Side-chain replacements in a minibinder against a GatB/YqeY domain-containing protein

The target was a bacterial GatB/YqeY domain-containing protein.

Target sequence: MNLKEKINNDLKEAMKSGDKIRLNTVRSIRALILEFEKSGANKELSPEDEVKLLTSAAKKRKDSIEQFRNAGRMDLVEQEEAELKVLLEYLPKQMTEEEIKTEVQKIIAETGAMGKEDFSKVMPAAMKLLKGKADGNLVRKVVESLLS

Starting 64-residue minibinder: MSKEEYRKLARRIARGYMRELRKAPPAMRRYIVYEAADEFYERSGNPEELEPEEDLIIFLLALV

A model of the two together, with the target as the first chain:
Amino acid sequence: MNLKEKINNDLKEAMKSGDKIRLNTVRSIRALILEFEKSGANKELSPEDEVKLLTSAAKKRKDSIEQFRNAGRMDLVEQEEAELKVLLEYLPKQMTEEEIKTEVQKIIAETGAMGKEDFSKVMPAAMKLLKGKADGNLVRKVVESLLS
Amino acid sequence: MSKEEYRKLARRIARGYMRELRKAPPAMRRYIVYEAADEFYERSGNPEELEPEEDLIIFLLALV
């Protein structure tokens, strides 16, 4: 079941249950999907597009939390945090740091990388292999650590 | 309510939120969309098909 199908089903369920936070979170994800589909020539969401869409939406929630906190609107902070929690449930299971480390070590062995000067060789290979499976910032952290 | 009637209602509601949506800071726009959607469901009787809400969302997106 792709993200669009799951979101459509969950929207219907949230309307029945009366869970307002979940209803609104699902509604917002659906709006992003519709926007994506209208932005191109009838583009379909790939698994990678789904991760990018959800990751960007999560970042916007985090930015909003900061803005509302700075404005003293703790009522909105609480709502944003609750929505963020629901939104993160839709992200595919991401690789752990340990799993990423295992894969990067294989890449280092295969390329003969030895240190920081090889970052520009290892990092693109790691991102290509792990795209859609792992958080990009965490991959960078691991590559930097292993080439240090 | 017919598909055509749902679409007209969605368009009317979206237009009613246009000024507020354009005026709002980006962080507040989502809450305005929630309000518009709530009004749509209240006035339409919560249709089982998602196409009418899809029309509302599309109309709202065209305004920003």

All structures and changes in binding described here were predicted by computation, and none was checked by measurement.

The first variant, R30E with A37L, was predicted to reduce affinity greatly compared with the starting design, the initial reference. On helix 2, the binder's Arg30 had formed salt bridges with target Glu80 and Glu83, and its Ala37 had rested against target Arg27. The variant could not be placed reliably on the target, so its contacts were unknown. A glutamate facing those carboxylates would plausibly be repelled, although both replacements could have contributed.

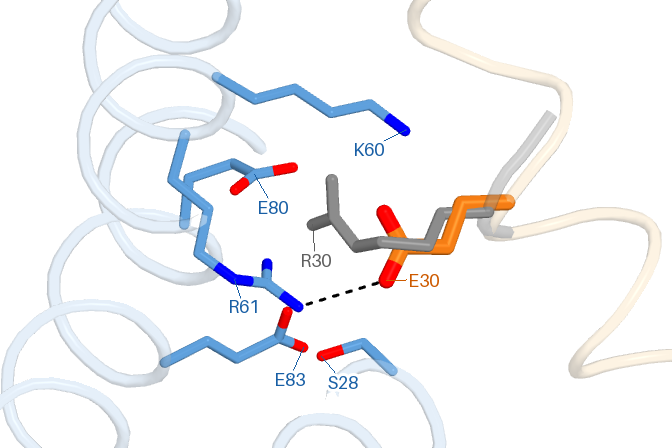
R30E near target Ser28, Arg61, Glu80 and Glu83, with the old side chain gray, the new one orange and target residues blue. Only one of the repeated predictions is pictured each time, with dashes for its possible hydrogen bonds; the text counts only contacts that most of the models share.

In silico, the affinity of the M28E and R30K variant declined relative to the reference. The binder's Glu28 kept methionine's contact with target Phe68, reached Leu76 and paired with Arg73. Its Lys30 preserved the bridges to target Glu80 and Glu83 but no longer lay against Ser28 and Arg61, and its Ile57 lost target Leu34. Arginine's broad guanidinium may have supplied a fit that charge alone could not.

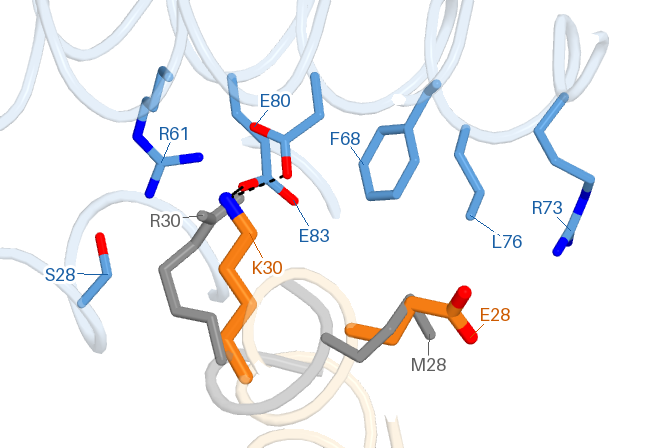
R30K and M28E with target Ser28, Arg61, Phe68, Arg73, Glu80 and Glu83.

With M28R and Y34E, the modelled complex seemed far more loosely bound. The binder's Tyr34, on helix 2, had nestled among target Asn24, Ser28 and Glu83, hydrogen-bonding to the Asn24 backbone and to Glu83. Glutamate lost those bonds and brought negative charge near Glu83. The binder's Arg28 meanwhile left target Phe68 and approached Arg73, so both replacements traded contacts for likely repulsion.

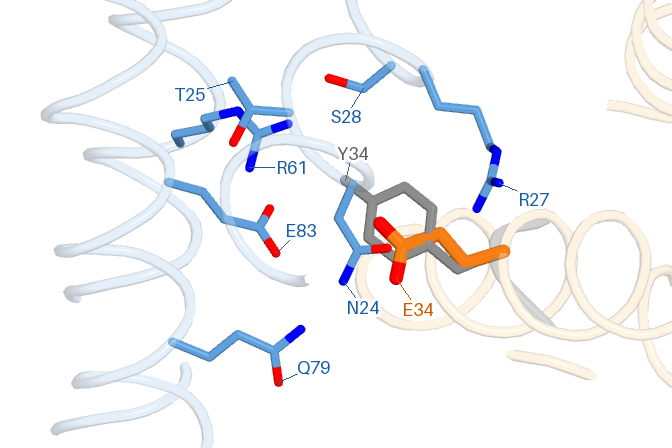
Y34E with target Asn24, Ser28, Glu83 and their neighbours.

The prediction for A37N with E48S placed it below the reference. The binder's Asn37 still met target Arg27, while its loop residue Ser48 gave up glutamate's marginal contact with Lys12. Farther away, target Arg30 lost its backbone hydrogen bond from binder Leu50 and its salt bridge with binder Glu53. Weaker anchoring of the loop and helix 3 may explain the decline.

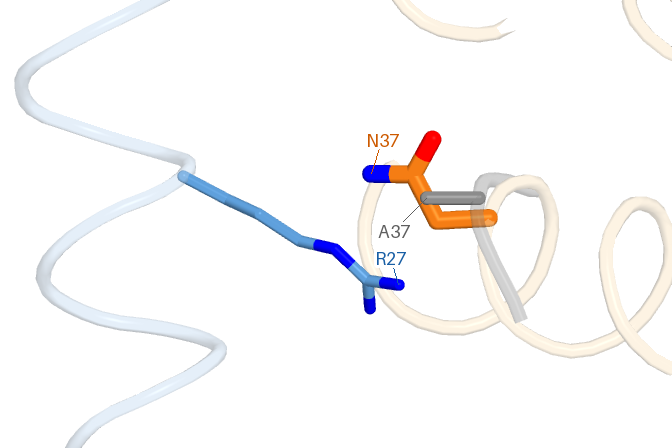
A37N beside target Arg27.

The variant carrying V33M and E49D was classed as enhancing predicted affinity. Neither binder position, 33 on helix 2 or 49 in the loop, touched the target consistently before or after, so the contacts did not explain the gain. Both replacements were carried forward in the new reference.

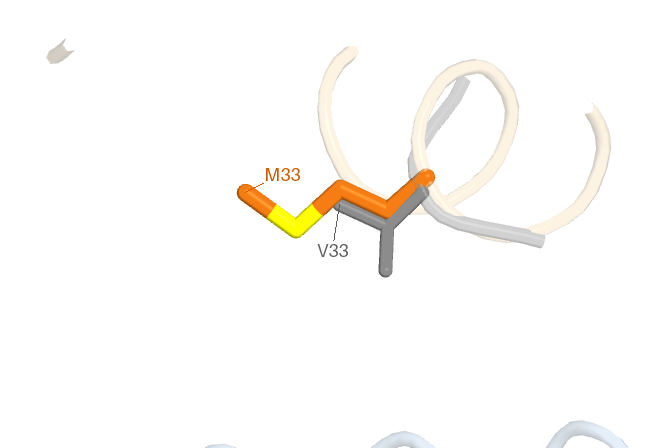
V33M, with no target residue close enough to be drawn.

Y34L with E53D was expected to reduce affinity sharply compared with this reference. The binder's Leu34 touched target Asn24 and Arg27 but could make neither of tyrosine's hydrogen bonds. On helix 3, the shorter Asp53 paired with target Arg30 in place of Arg27. Since a salt bridge survived there, the missing tyrosine looked the likelier cause.

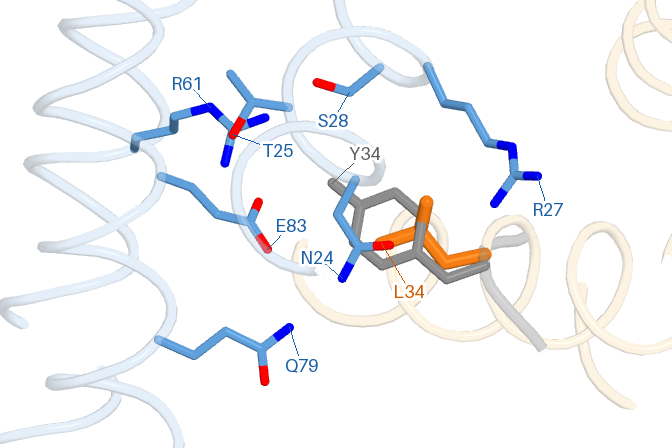
Y34L with target Asn24, Arg27, Ser28 and Glu83.

For K23S with Y34F, computed affinity fell far below the reference. Binder position 23, on helix 1, made no lasting target contact as either residue. The binder's Phe34 kept a ring against target Asn24 and Ser28 and touched Arg27, but lost both hydrogen bonds and the contact with Glu83. This was strong evidence that tyrosine's hydroxyl mattered, though an indirect effect of K23S could not be excluded.

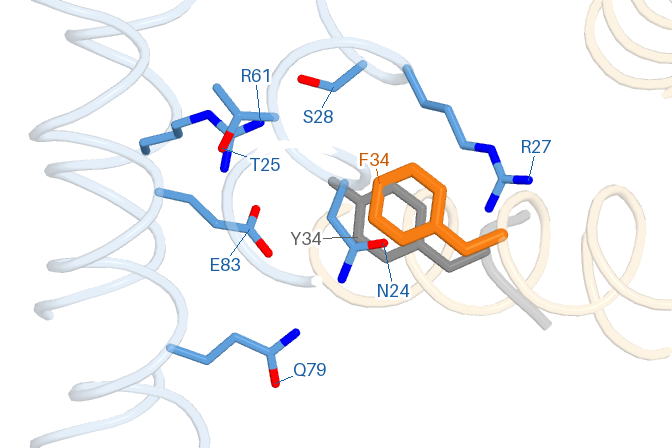
Y34F with target Asn24, Arg27, Ser28 and Glu83.

With D38R and L50F, the predicted complex appeared more loosely bound. The binder's Asp38, on helix 2, had bridged target Lys20 and Arg27, whereas arginine only grazed Arg27 and carried the same charge as that patch. In the loop, Leu50 had lain against target Asn8, Leu11, Lys12 and Arg30. Phenylalanine held none of these contacts, perhaps because its ring was too bulky.

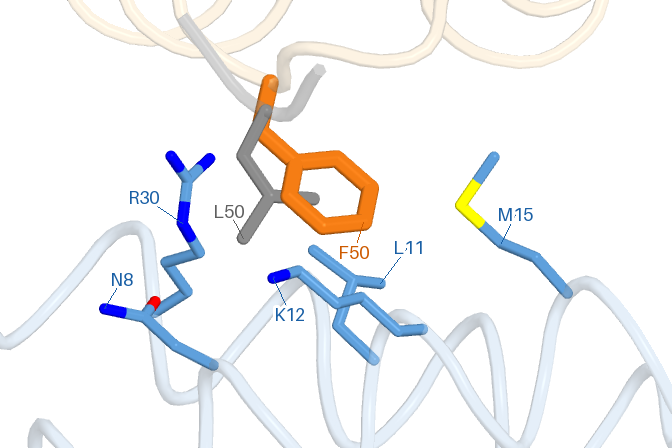
L50F with target Asn8, Leu11, Lys12, Met15 and Arg30.

Y41W with I57F came out about level with the reference in predicted binding. The binder's Trp41, on helix 2, met target Met15 as tyrosine had. On helix 3, Phe57 kept isoleucine's contact with target Ala31 but lost Leu34. The larger rings found no new partners, and the reference stayed unchanged.

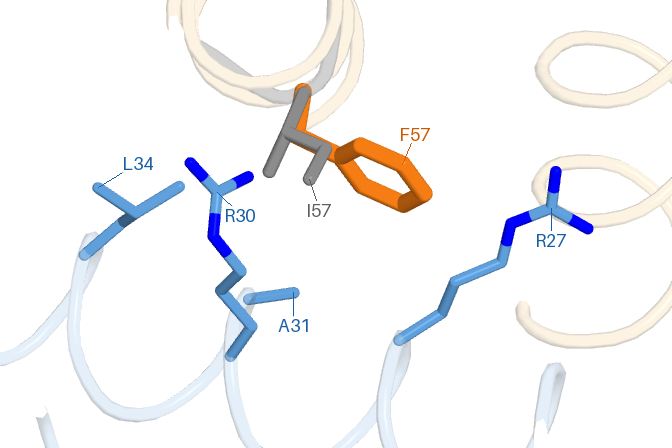
I57F with target Arg27, Arg30, Ala31 and Leu34.

The Y34T and E54I variant was classed as strongly affinity-reducing in the calculations. The binder's Thr34 scarcely reached target Asn24, suggesting that a hydroxyl on a short side chain was no substitute for tyrosine's. On helix 3, Ile54 lost glutamate's salt bridge with target Arg30 and moved against Arg27. The binder shifted: its Asp55 picked up target Arg30 and Leu34, while its Leu50 lost Asn8, Lys12 and the backbone hydrogen bond.

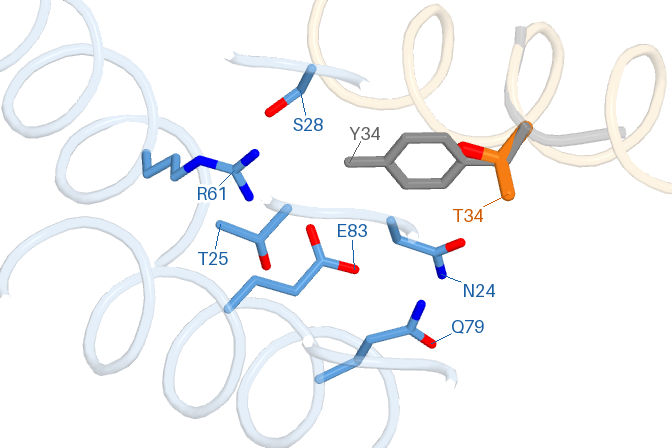
Y34T with target Asn24, Ser28, Glu83 and their neighbours.

Y31Q with Y34L was predicted to weaken binding greatly. The binder's Tyr31, on helix 2, had spread across target Phe68, Leu76, Gln79 and Glu80 and hydrogen-bonded to Glu80. Glutamine offered only a hydrogen bond to Gln79. The binder's Leu34 again lacked tyrosine's polar contacts, so the separate cost of Y31Q remained uncertain.

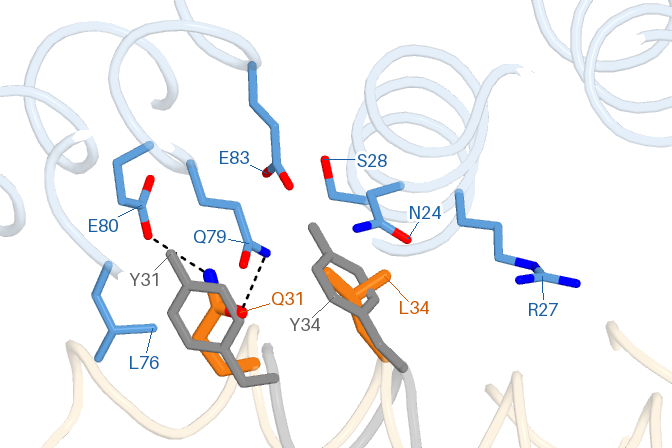
Y34L and Y31Q with target Asn24, Arg27, Leu76, Gln79, Glu80 and Glu83.

In silico, affinity improved over the reference with Y41W and L50P. The binder's Trp41 again rested on target Met15. Its Pro50 no longer lay against target Asn8 or Arg30 but kept Leu11, Lys12 and the backbone hydrogen bond to Arg30. Binder Glu53 settled against that arginine as Glu54 lost its bridge to it. Proline may have stiffened the loop in a useful shape; Y41W had earlier been part of a neutral pair, but neither replacement was tested alone. Both entered the reference.

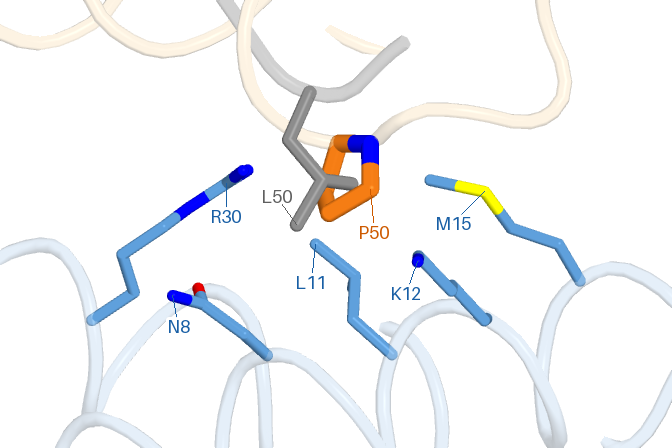
L50P with target Asn8, Leu11, Lys12, Met15 and Arg30.

With Y31V and P50E, the modelled complex seemed much less tightly bound. The binder's Glu50 gained a salt bridge with target Lys12 and kept the backbone hydrogen bond, but its Val31 lost every steady contact tyrosine had made. Binder Arg30 also let go of target Glu83, and binder Glu53 of target Arg30. The new loop contacts apparently could not offset these losses, and proline's rigidity was gone too.

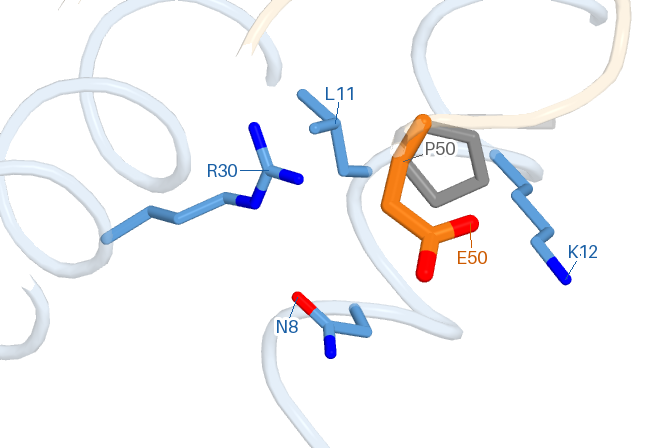
P50E with target Asn8, Leu11, Lys12 and Arg30.

The calculation put Y31F with I58L below the reference. The binder's Phe31 retained target Phe68, Gln79 and Glu80 but lost Leu76 and the hydrogen bond to Glu80. On helix 3, Leu58 met target Lys38 as isoleucine had, and Glu54 took over from Glu53 in pairing with target Arg30. The decline was milder than in the glutamine and valine variants, consistent with both ring and hydroxyl contributing at position 31, although the accompanying replacements differed.

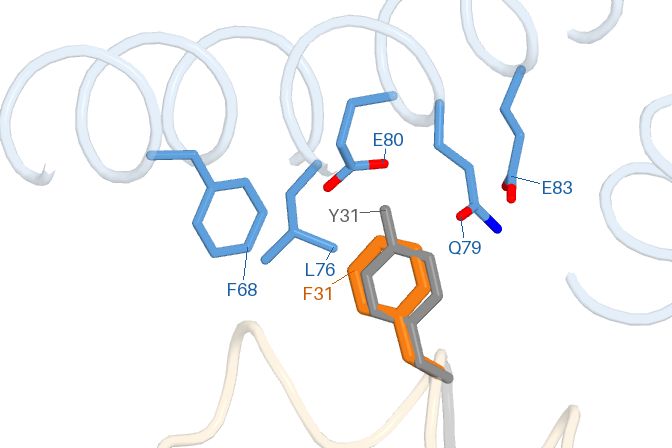
Y31F with target Phe68, Leu76, Gln79, Glu80 and Glu83.

R30Y with A37D fell into the class of large predicted affinity losses. The binder's Asp37 gained a salt bridge with target Arg27, but its Tyr30 kept only Ser28 and gave up the bridges to Glu80 and Glu83. Its Pro50 also slipped off target Leu11. As with the earlier charge reversal, the result suggested that this acidic patch needed a positive partner.

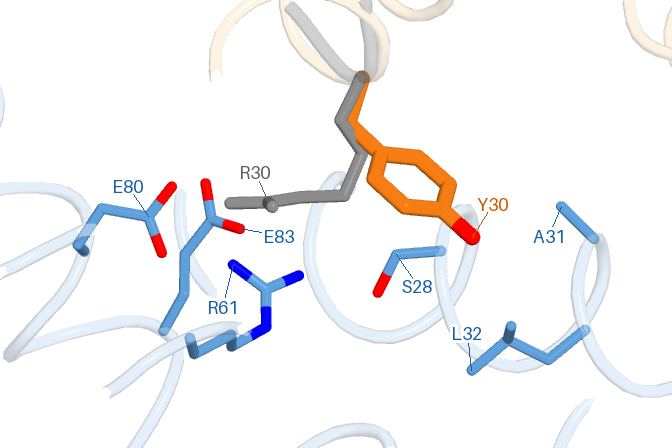
R30Y with target Ser28, Arg61, Glu80 and Glu83.

A37L with I57V was predicted to enhance affinity compared with the reference. The binder's Leu37 lay against target Arg27, and its smaller Val57 still touched Ala31 and Leu34, though its Glu54 lost Leu34. No new partner explained the gain, but leucine may have covered the aliphatic stem of Arg27 better than alanine. Its acceptance here also pointed to R30E as the main problem in the first variant. Both replacements were carried forward.

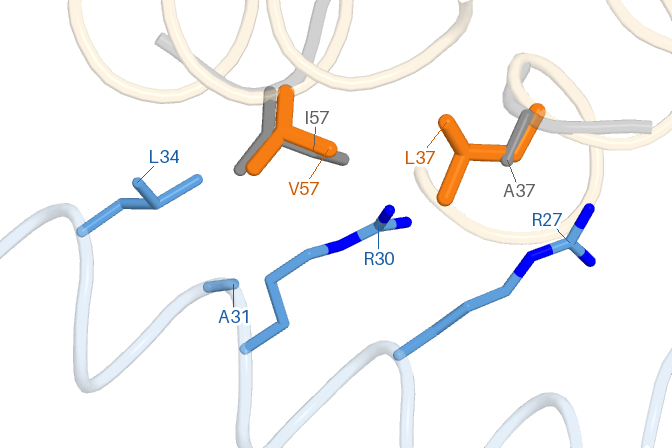
I57V and A37L with target Arg27, Arg30, Ala31 and Leu34.

Computed affinity with D38E and E54Q was roughly on par with the reference. The binder's longer Glu38 kept the salt bridge to target Lys20 but lost that to Arg27. Its Gln54 made firmer contact with target Leu34, and its Met33 reached Ser28. These small changes may have cancelled, and neither replacement was kept.

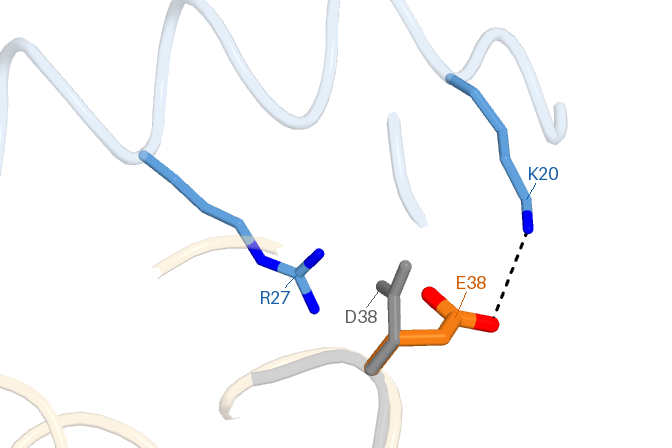
D38E with target Lys20 and Arg27.

The best design therefore carried V33M, A37L, Y41W, E49D, L50P and I57V, and was predicted to bind far better than the start, with a confidently modelled interface. In that model, binder Met33 touched target Ala31, Trp41 reached target Leu23 as well as Met15, and Pro50 also met Met15.

Final sequence: MSKEEYRKLARRIARGYMRELRKAPPAMRRYIMYEALDEFWERSGNPEDPEPEEDLVIFLLALV

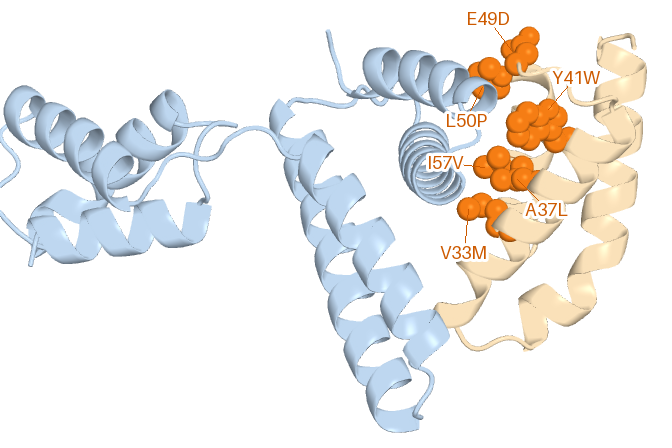
The final complex, with the target pale blue, the binder pale orange and side chains that differ from the start as orange spheres.

For this target, the predictions favored a core of three residues on binder helix 2: Arg30 to pair with target Glu80 and Glu83, Tyr31 to cover Phe68 and Leu76 while hydrogen-bonding to Glu80, and Tyr34 to link the Asn24 backbone with Glu83. Every variant that altered one of them fared worse, even with lysine or phenylalanine as the substitute. They also favored acidic side chains at binder positions 38 and 53, facing target Lys20, Arg27 and Arg30.

Around that core, the preferred binder residues were hydrophobic: methionine at 28 against target Phe68, leucine at 37 against Arg27, an aromatic ring at 41 against Met15, proline at 50 beside Leu11 and Lys12, and a small branched side chain at 57 against Ala31 and Leu34. These preferences were less certain, because replacements always came in pairs. The predictions argued against placing like charges opposite the target's charged patches, putting a bulky ring at binder position 50, or giving up either tyrosine hydroxyl, and new salt bridges elsewhere never made up for a disturbed core.